Student: The target is a DUF2000 domain-containing protein from Mycetocola tolaasinivorans: MNELNTTKPGDNRVSGARIGFLPEEIRPGEPTRSARLKWVIVVSADLPAGRIANAVACVAAVAGDDVFGMLGEPAVDASGSPHAGLPWAGCSIVVAPADRLASIRARAAARDDVHVADMPTLAQETRVYAEYLEGLSGLEPPAVTYAAVGLVGERKRIDRLVGGLALLG

The starting design is a 78-residue minibinder: MTFEEAIEKIKDFNEEELTSLEAIIRVATQAVNEFMEDVSKNSNGDESDAIIAEAISILIKLDALLDAIDEKKKEQKQ

Here is the predicted structure of the unmutated complex.
């Protein structure tokens, strides 16, 4: 199984639809809400804040690696010190109960126009990554619960998946 | 009428009909979400898992109908 290794650009990629901004769309001088792609992370209402924060960090790292054009240029402060580039389009974090989160993940994963980065709660319940992999391979979809699901896609598509959910407050 | 037939019939709808259909589909989507929440709270096990899987399949089809409506509205504005 080499799907994780097939995300690089190429002429014959099945995902010819790797989610991301075209070079001409990268406009860091424009308001974040004007960006074609919207980035939302849905977090579980059923988990404590520390596990939520950990899950957000993990799924954000995946999006930063997988979504073309997500990060802006590095910044330089008045002293000349560099600061790593940040997502220029912005990210909203919203809250859902566990069953709704699983439904959102399934609906998003069924699409070819939405990038999905999810963190099953099992990843926080195992201390060794290999144990997480083994444990997840033994779970049927209804048994998988999520700490967070990150979505990147066109605004209308994302809004339909997450509409009505409250911002993490 | 099958789901595939519904997709084809959207091509004949005017903007008012598309907007009305979109509103109905959004209400249906919300109702299915609420139904799944009730099932999850009130039961567990293989039967409830199967019901939820069917409900998610319905949501995926409703999403596809909304995609078709969007595409048709886009064509009418060009």
């Amino acid at each position: 199984m080499n799907e994780l290794n097939t995300t690089k650009p190429g002429d014959n990629r099945v995902s010819g639809a790797r989610i991301g901004f075209l070079p001409e769309e990268i406009r860091p001088g424009e308001p974040t809400r004007s960006a074609r792609l919207k980035w939302v992370i849905v977090v579980s209402a059923d988990l404590p804040a520390g596990r939520i924060a950990n899950a957000v960090a993990c799924v954000a790292a995946v999006a930063g690696d997988d979504v073309f054009g997500m990060l802006g240029e590095p910044a330089v402060d008045a002293s000349g010190s560099p600061h790593a580039g940040l997502p220029w389009a912005g990210c909203s974090i919203v809250v859902a109960p566990a069953d709704r989160l699983a439904s959102i993940r399934a609906r998003a994963a069924a699409r070819d126009d939405v990038h999905v980065a999810d963190m099953p709660t099992l990843a926080q319940e195992t201390r060794v990554y290999a144990e997480y992999l083994e444990g997840l391979s033994g779970l049927e979809p209804p048994a998988v619960t999520y700490a967070a699901v990150g979505l990147v896609g066109e605004r209308k598509r994302i809004d339909r998946l997450v509409g009505g959910l409250a911002l993490l407050g | 009428m099958t789901f595939e037939e519904a997709i084809e019939k959207i091509k004949d709808f005017n903007e008012e009909e598309l907007t009305s259909l979109e509103a109905i589909i959004r209400v249906a989507t919300q109702a299915v979400n609420e139904f799944m929440e009730d099932v999850s709270k009130n039961s567990n096990g293989d039967e409830s898992d199967a019901i939820i899987a069917e409900a998610i399949s319905i949501l995926i089809k409703l999403d596809a109908l909304l995609d078709a409506i969007d595409e048709k509205k886009k064509e009418q504005k060009q």

Where do they meet?

Tutor: Binder helices 2 and 3 cover a mostly helical site. The target offers a basic patch of Arg107, Arg111, Lys156, Arg157 and Arg160, alongside Asp99, Arg100, Ser103, Ala110 and Pro142. Every structure and binding verdict here is predicted from a modeled interface, not measured. Each variant is built on the best design so far, the template.

Student: Binder Glu22 forms a salt bridge with target Arg160, which Arg26 also approaches. Leu59 touches target Arg107, and Asp63 pairs with it. Should I expect Glu22→Phe, Arg26→Glu, Leu59→Met and Asp63→Tyr to boost binding?

Tutor: No, expect a steep decline. No reliable pose emerges. Trading salt-bridging acids for aromatics is a plausible cause, though no substitution is isolated.

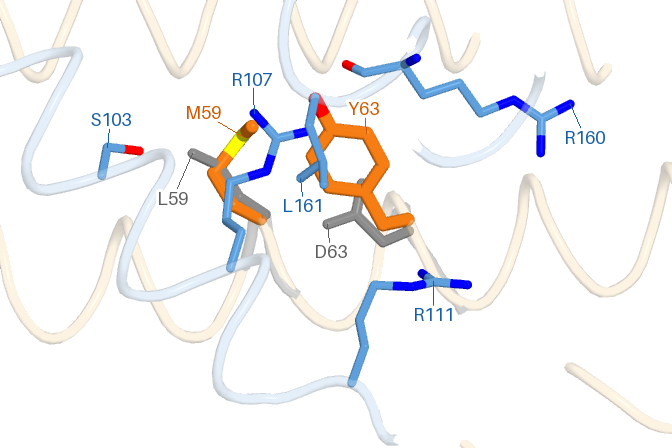
Asp63→Tyr and Leu59→Met are overlaid on the template pose near target Ser103 and Arg107, with old side chains gray, new ones orange and target residues blue. Each close-up shows one of several predicted models, with close polar atoms joined by dashes; some don't hold up in repeat predictions, and the text doesn't count them.

Student: Binder Glu37 rests against the similarly charged target Asp99. True or false: with Glu37→Asn, the binder no longer binds as well as the template.

Tutor: True, it is predicted to bind less well. Asn37 makes a backbone hydrogen bond with Asp99, but binder Glu22 loses its bridge to target Arg160, perhaps outweighing the relief from repulsion.

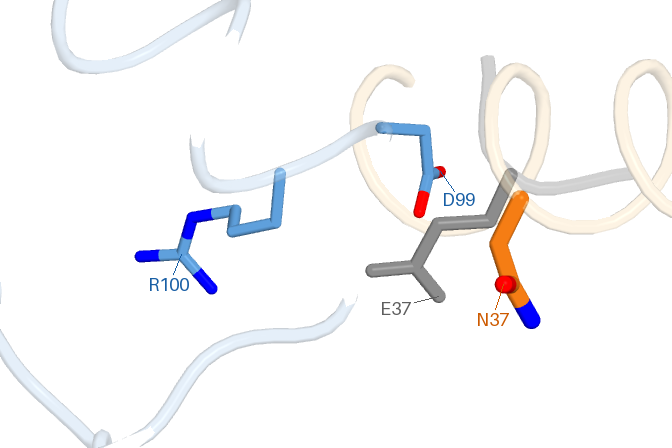
Glu37→Asn is shown beside target Asp99 and Arg100.

Student: Binder Arg26 sits near target Arg160, and Asp63 pairs with target Arg107. Tell me whether the Arg26→Lys, Asp63→Leu variant gains or loses affinity.

Tutor: It loses much of its predicted affinity and cannot be placed with confidence. Lysine preserves the charge at 26, so I suspect the missing acid at 63.

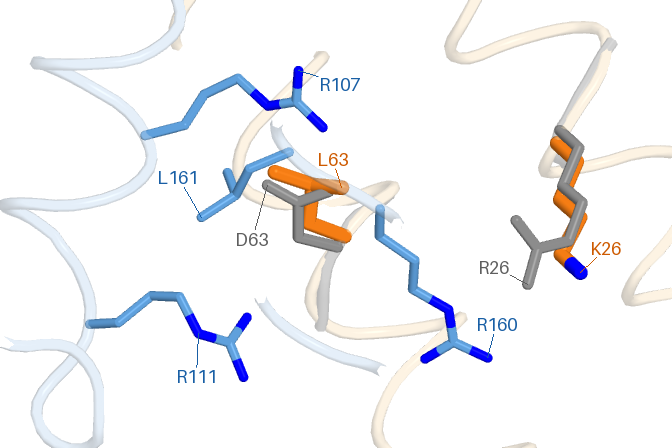
Asp63→Leu and Arg26→Lys are overlaid on the template pose near target Arg107 and Arg160.

Student: Binder Leu59, in helix 3, leans on target Arg107. Does Leu59→Met improve complementarity?

Tutor: No, predicted binding is about the same. Methionine also lies against Arg107, suggesting that either hydrophobic side chain serves. The template keeps leucine.

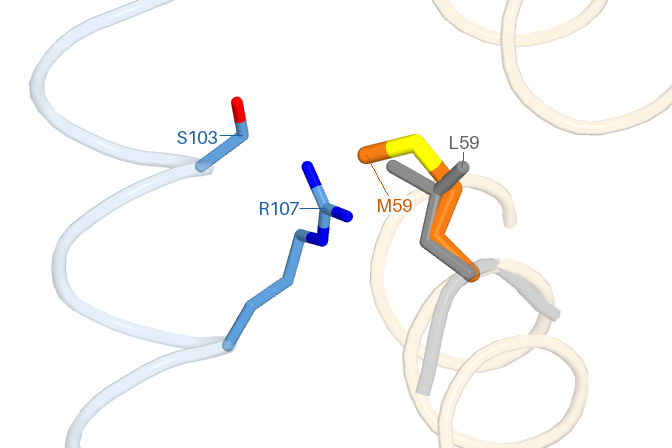
Leu59→Met appears with target Ser103 and Arg107.

Student: Binder Asp70 bridges to target Lys156, Arg157 and Arg160. Should I expect Asp70→Pro to boost binding?

Tutor: No, expect a decline. Pro70 makes no lasting contact, and binder Glu22 also loses Arg160. Lost charge pairing probably matters, and proline may disturb helix 3.

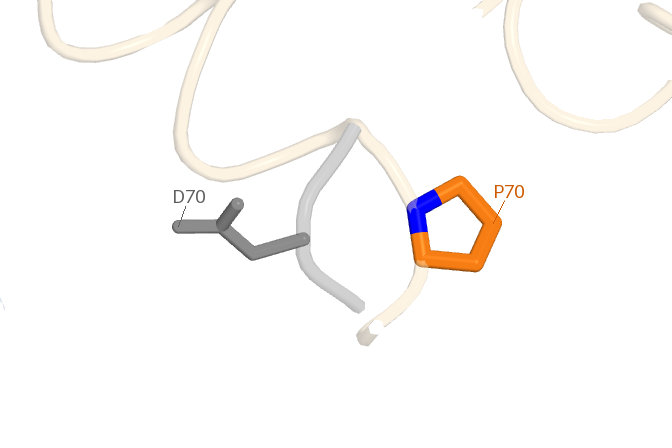
Asp70→Pro is shown with the old binder overlaid on the new pose.

Student: Binder Glu22 and Asp63 pair with target Arg160 and Arg107, respectively. True or false: with Glu22→Gln and Asp63→Ile, binding falls below the template's.

Tutor: True, predicted binding is far weaker, with no dependable pose. Both substitutions remove negative charge facing the basic patch, which likely explains their joint cost.

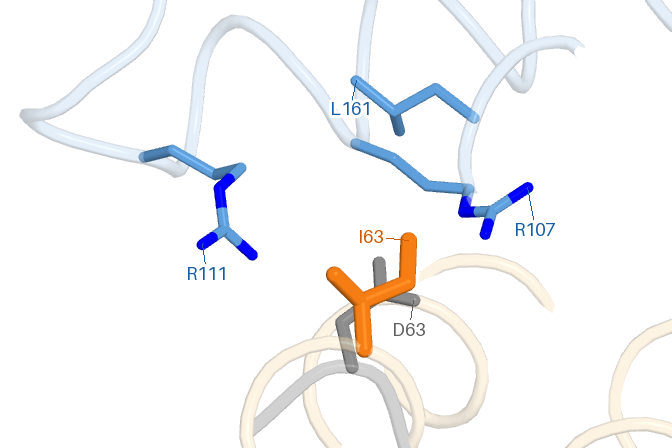
Asp63→Ile is overlaid on the template pose near target Arg107, Arg111 and Leu161.

Student: Binder Ile56 touches target Ser103, while Asp70 engages target Lys156, Arg157 and Arg160. Does the Ile56→Leu, Asp70→Glu variant gain or lose affinity?

Tutor: It loses predicted affinity. Leu56 reaches target Ala106 too, but Glu70 misses Lys156. Binder Asn33 gains a hydrogen bond to Ser103, and Asp63 a backbone one to Arg160, while Glu22 loses its bridge and Ser40 its packing against target Asp99. Side-chain geometry may matter as well as charge.

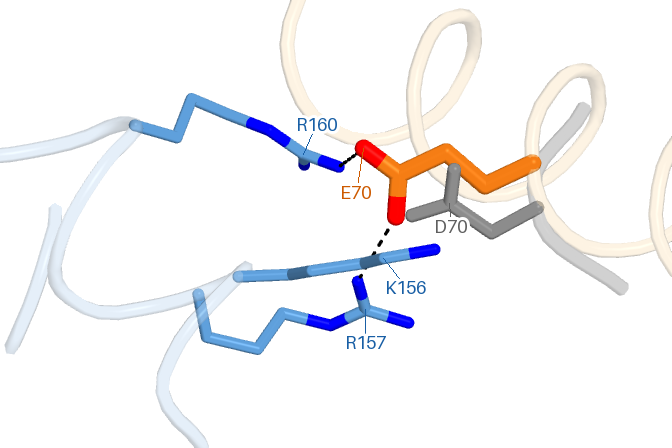
Asp70→Glu appears with target Lys156, Arg157 and Arg160.

Student: Binder Glu37 adjoins target Asp99, and Asp67 bridges to target Arg111 and Arg157. Do Glu37→Arg and Asp67→Lys improve complementarity?

Tutor: No, modeled binding worsens sharply, leaving the pose uncertain. Lysine at 67 would face arginines, and that repulsion may overwhelm any attraction between Arg37 and Asp99.

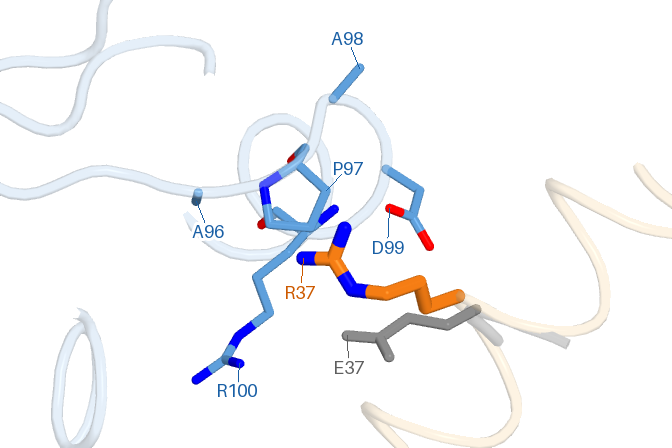
Glu37→Arg is overlaid on the template pose near target Pro97, Asp99 and Arg100.

Student: Binder Arg26 neighbors target Arg160, Glu37 and Ser40 touch target Asp99, and Asp67 holds target Arg111 and Arg157. Should I expect a boost from Arg26→Lys, Glu37→Tyr, Ser40→Thr and Asp67→Trp?

Tutor: No, expect a large decline, with no convincing placement. Replacing the acid at 67 with a bulky ring could be responsible, but the other substitutions may contribute.

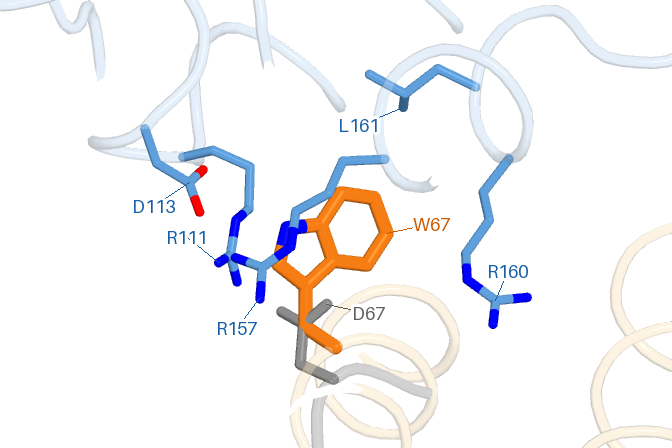
Asp67→Trp is shown near target Arg111, Arg157 and Arg160.

Student: Binder Asp70 still pairs with target Lys156, Arg157 and Arg160. True or false: Asp70→Ser alone weakens binding.

Tutor: True, predicted binding falls greatly, and no trustworthy pose remains. A neutral hydroxyl presumably cannot replace the carboxylate. The contacts don't explain why serine fares worse than proline.

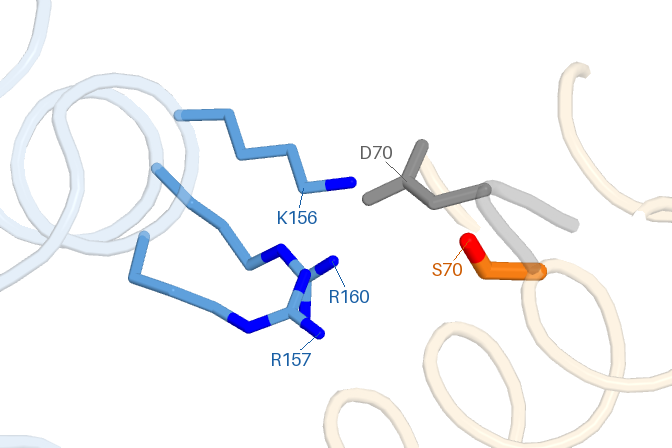
Asp70→Ser appears beside target Lys156, Arg157 and Arg160.

Student: Binder Leu66, in helix 3, lies against target Arg160. Tell me whether Leu66→Asn gains or loses affinity.

Tutor: It gains predicted affinity and becomes the template. Asn66 still touches Arg160, so the contacts offer little explanation. A polar amide may suit these charged surroundings better.

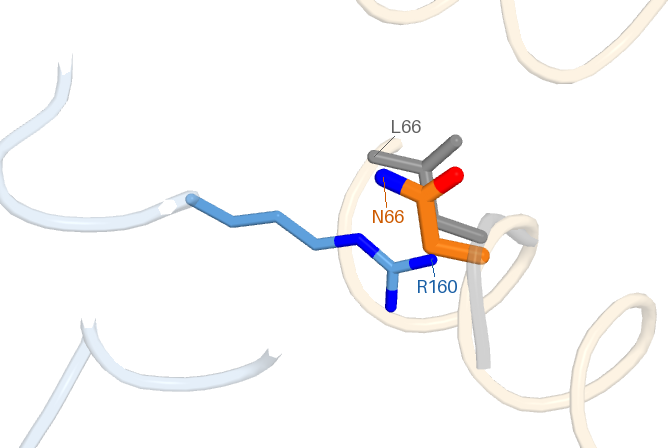
Leu66→Asn is shown with target Arg160.

Student: Binder Glu37 now only grazes target Pro97 and Asp99, and Ile52 has no persistent partner. Do Glu37→His and Ile52→Phe improve complementarity?

Tutor: Yes, modeled binding improves, and both join the template. His37 settles against Pro97 and Asp99, hydrogen bonding to the latter, including through backbone. Phe52 merely brushes Asp99. The contacts point toward histidine, but neither substitution is tested alone.

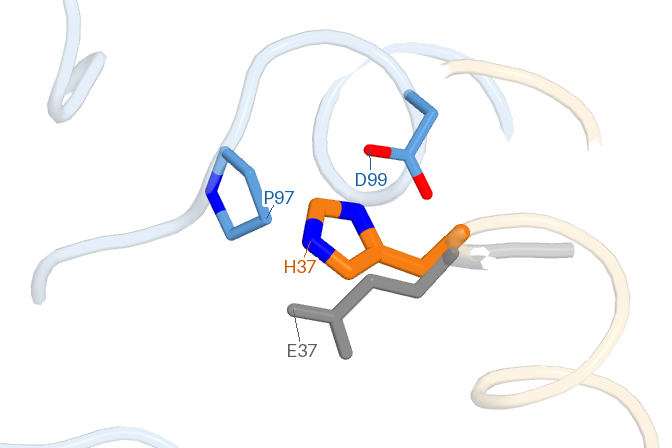
Glu37→His appears with target Pro97 and Asp99.

Student: Binder His37 holds those contacts, while Glu22, Asp63 and Asp70 bridge to the target's basic patch. Should I expect Glu22→Met, His37→Asp, Asp63→Phe and Asp70→Asn to boost binding?

Tutor: No, expect a severe decline, with the pose unresolved. Stripping those acids while placing a new one near target Asp99 probably spoils the charge match.

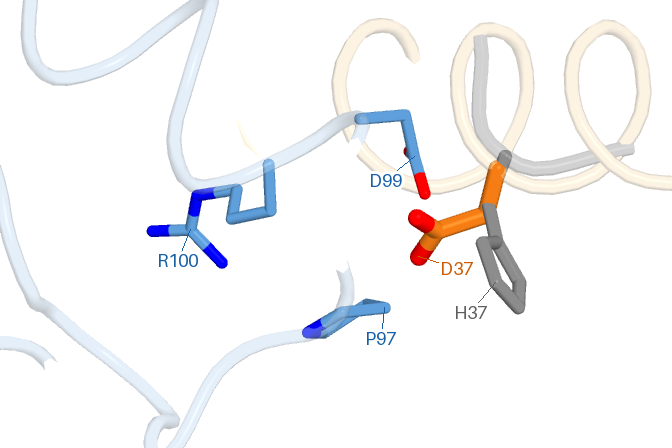
His37→Asp is overlaid on the template pose near target Pro97, Asp99 and Arg100.

Student: Binder Thr29 skims target Arg107, Ser40 hydrogen bonds to target Asp99, Ile56 covers target Ser103 and Ala106, and Asp70 retains its bridges. True or false: Thr29→Ile, Ser40→Thr, Ile56→Leu and Asp70→Gln weaken binding.

Tutor: True, predicted binding is far poorer, without a credible pose. That fits the earlier cost of neutralizing position 70, although the blame may be shared.

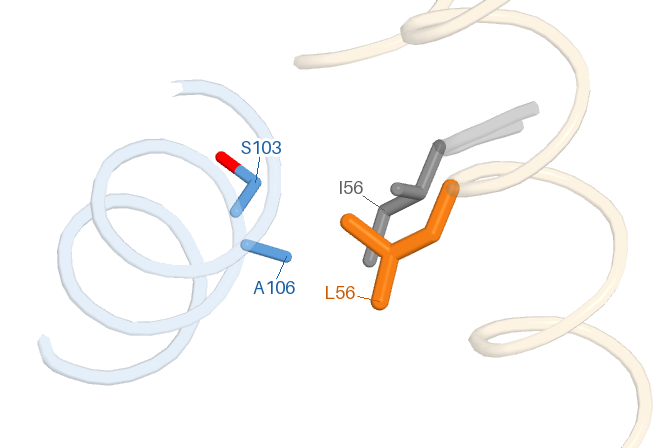
Ile56→Leu is shown beside target Ser103 and Ala106.

Student: Binder loop residues Asp46 and Glu47 lack stable target contacts, Asp49 touches target Pro142, and Ile56 meets target Ser103 and Ala106. Does the variant with Asp46→Asn, Glu47→Ile, Asp49→Ser and Ile56→Val gain or lose affinity?

Tutor: It gains predicted affinity and becomes the template. Asn46 stays unengaged, Ile47 brushes target Asp99 and Pro142, Ser49 skims target Glu140 through Pro142, and Val56 keeps the same partners. Binder Phe52 now nestles against target Ala102 and Ser103, and Glu22 adds a bridge to target Lys156, though Ser40 loses its hydrogen bond. Less bulk and negative charge here may permit a closer fit, but the credit belongs to the group.

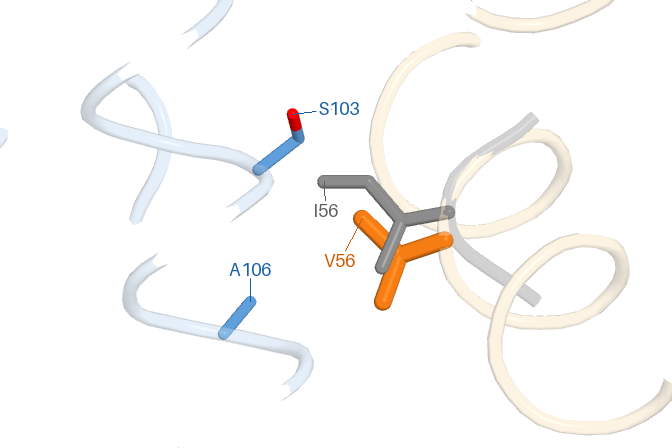
Ile56→Val appears with target Ser103 and Ala106.

Student: Binder Glu22 pairs with target Lys156 and Arg160, His37 holds target Pro97 and Asp99, and Ser48 grazes target Pro142. Phe52 spans target Ala102, Ser103, Ala106, Pro141 and Pro142. Do Glu22→Asp, His37→Asp, Ser48→Asp and Phe52→Leu improve complementarity?

Tutor: No, modeled binding worsens. Asp22 and Asp48 find no steady partner, and Leu52 makes only glancing contact. Asp37 bridges to target Arg100, and binder Ser40 and Ile47 gain hydrogen bonds to Asp99. Shorter reach at 22 and lost aromatic packing may outweigh those gains.

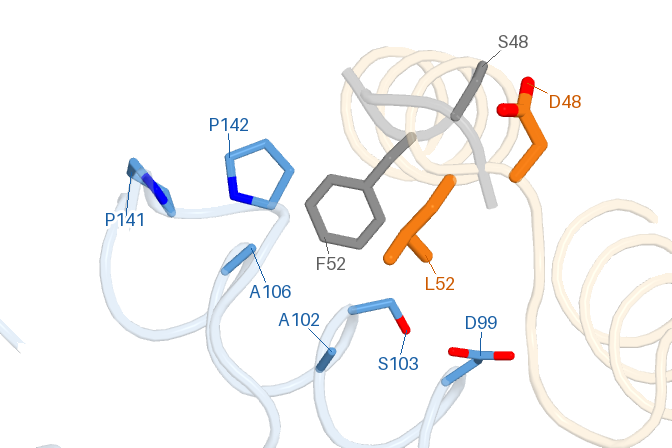
Phe52→Leu and Ser48→Asp are shown near target Ala102, Ser103, Ala106, Pro141 and Pro142.

Student: Binder Glu22 has those same bridges, and Val56 rests on target Ser103 and Ala106. Should I expect Glu22→Gln and Val56→Ser to boost binding?

Tutor: No, expect a large drop. Gln22 scarcely reaches target Arg160, Ser56 only grazes Ala106, and binder Phe52 loses Ser103, although Ser49 gains packing against target Pro142. Weaker charge pairing and hydrophobic contact probably both contribute.

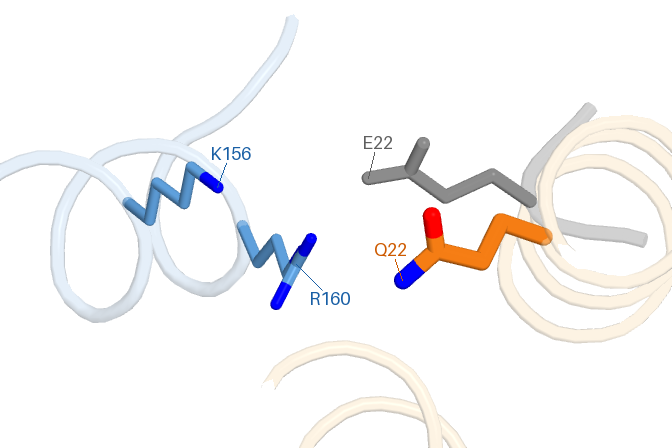
Glu22→Gln appears beside target Lys156 and Arg160.

Student: Take binder Val56 alone, against target Ser103 and Ala106. True or false: with Val56→Gln, the binder no longer binds as well.

Tutor: True, it is predicted to bind less well. Gln56 keeps both contacts and hydrogen bonds to Ser103, while binder Ser49 gains a hydrogen bond to target Glu140. Burying a polar amide may cost more than these bonds repay.

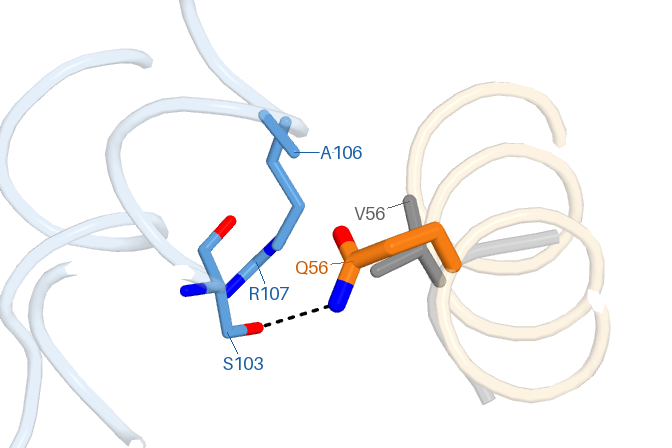
Val56→Gln is shown with target Ser103, Ala106 and Arg107.

Student: Which design comes out best overall?

Tutor: The template carrying Glu37→His, Asp46→Asn, Glu47→Ile, Asp49→Ser, Ile52→Phe, Ile56→Val and Leu66→Asn. Its predicted binding is far better than the starting design's, and its interface is confidently modeled: MTFEEAIEKIKDFNEEELTSLEAIIRVATQAVNEFMHDVSKNSNGNISSAIFAEAVSILIKLDALNDAIDEKKKEQKQ

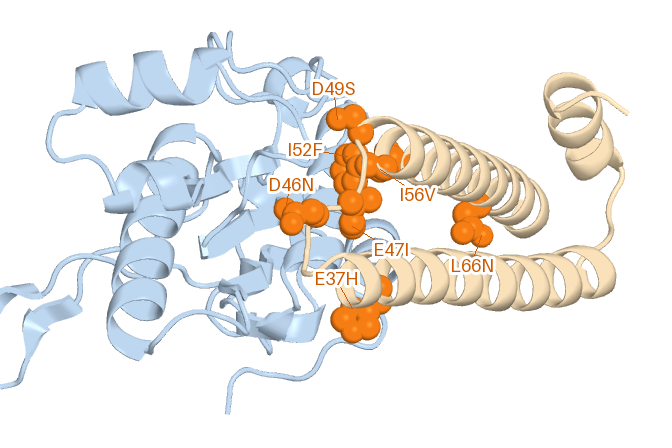
The final complex shows the target in pale blue and the binder in pale orange, with side chains that differ from the start as orange spheres.

Student: What does this target want from a binder?

Tutor: The predictions favor binder acids facing the basic patch: Glu22 toward target Lys156 and Arg160, Asp63 toward Arg107, Asp67 toward Arg111 and Arg157, and Asp70 toward Lys156, Arg157 and Arg160. The case is clearest for Asp70, the only one changed alone. Nearby, binder position 66 prefers asparagine to leucine, while 59 accepts leucine or methionine.

Beyond that patch, they favor a combination of His37 against target Pro97 and Asp99, aromatic Phe52 across the target's small helix residues and loop prolines, and compact, nonpolar Val56 over target Ser103 and Ala106. They argue against neutralizing or reversing the bridging acids, assuming aspartate and glutamate are interchangeable, or making position 56 polar, even for an extra hydrogen bond.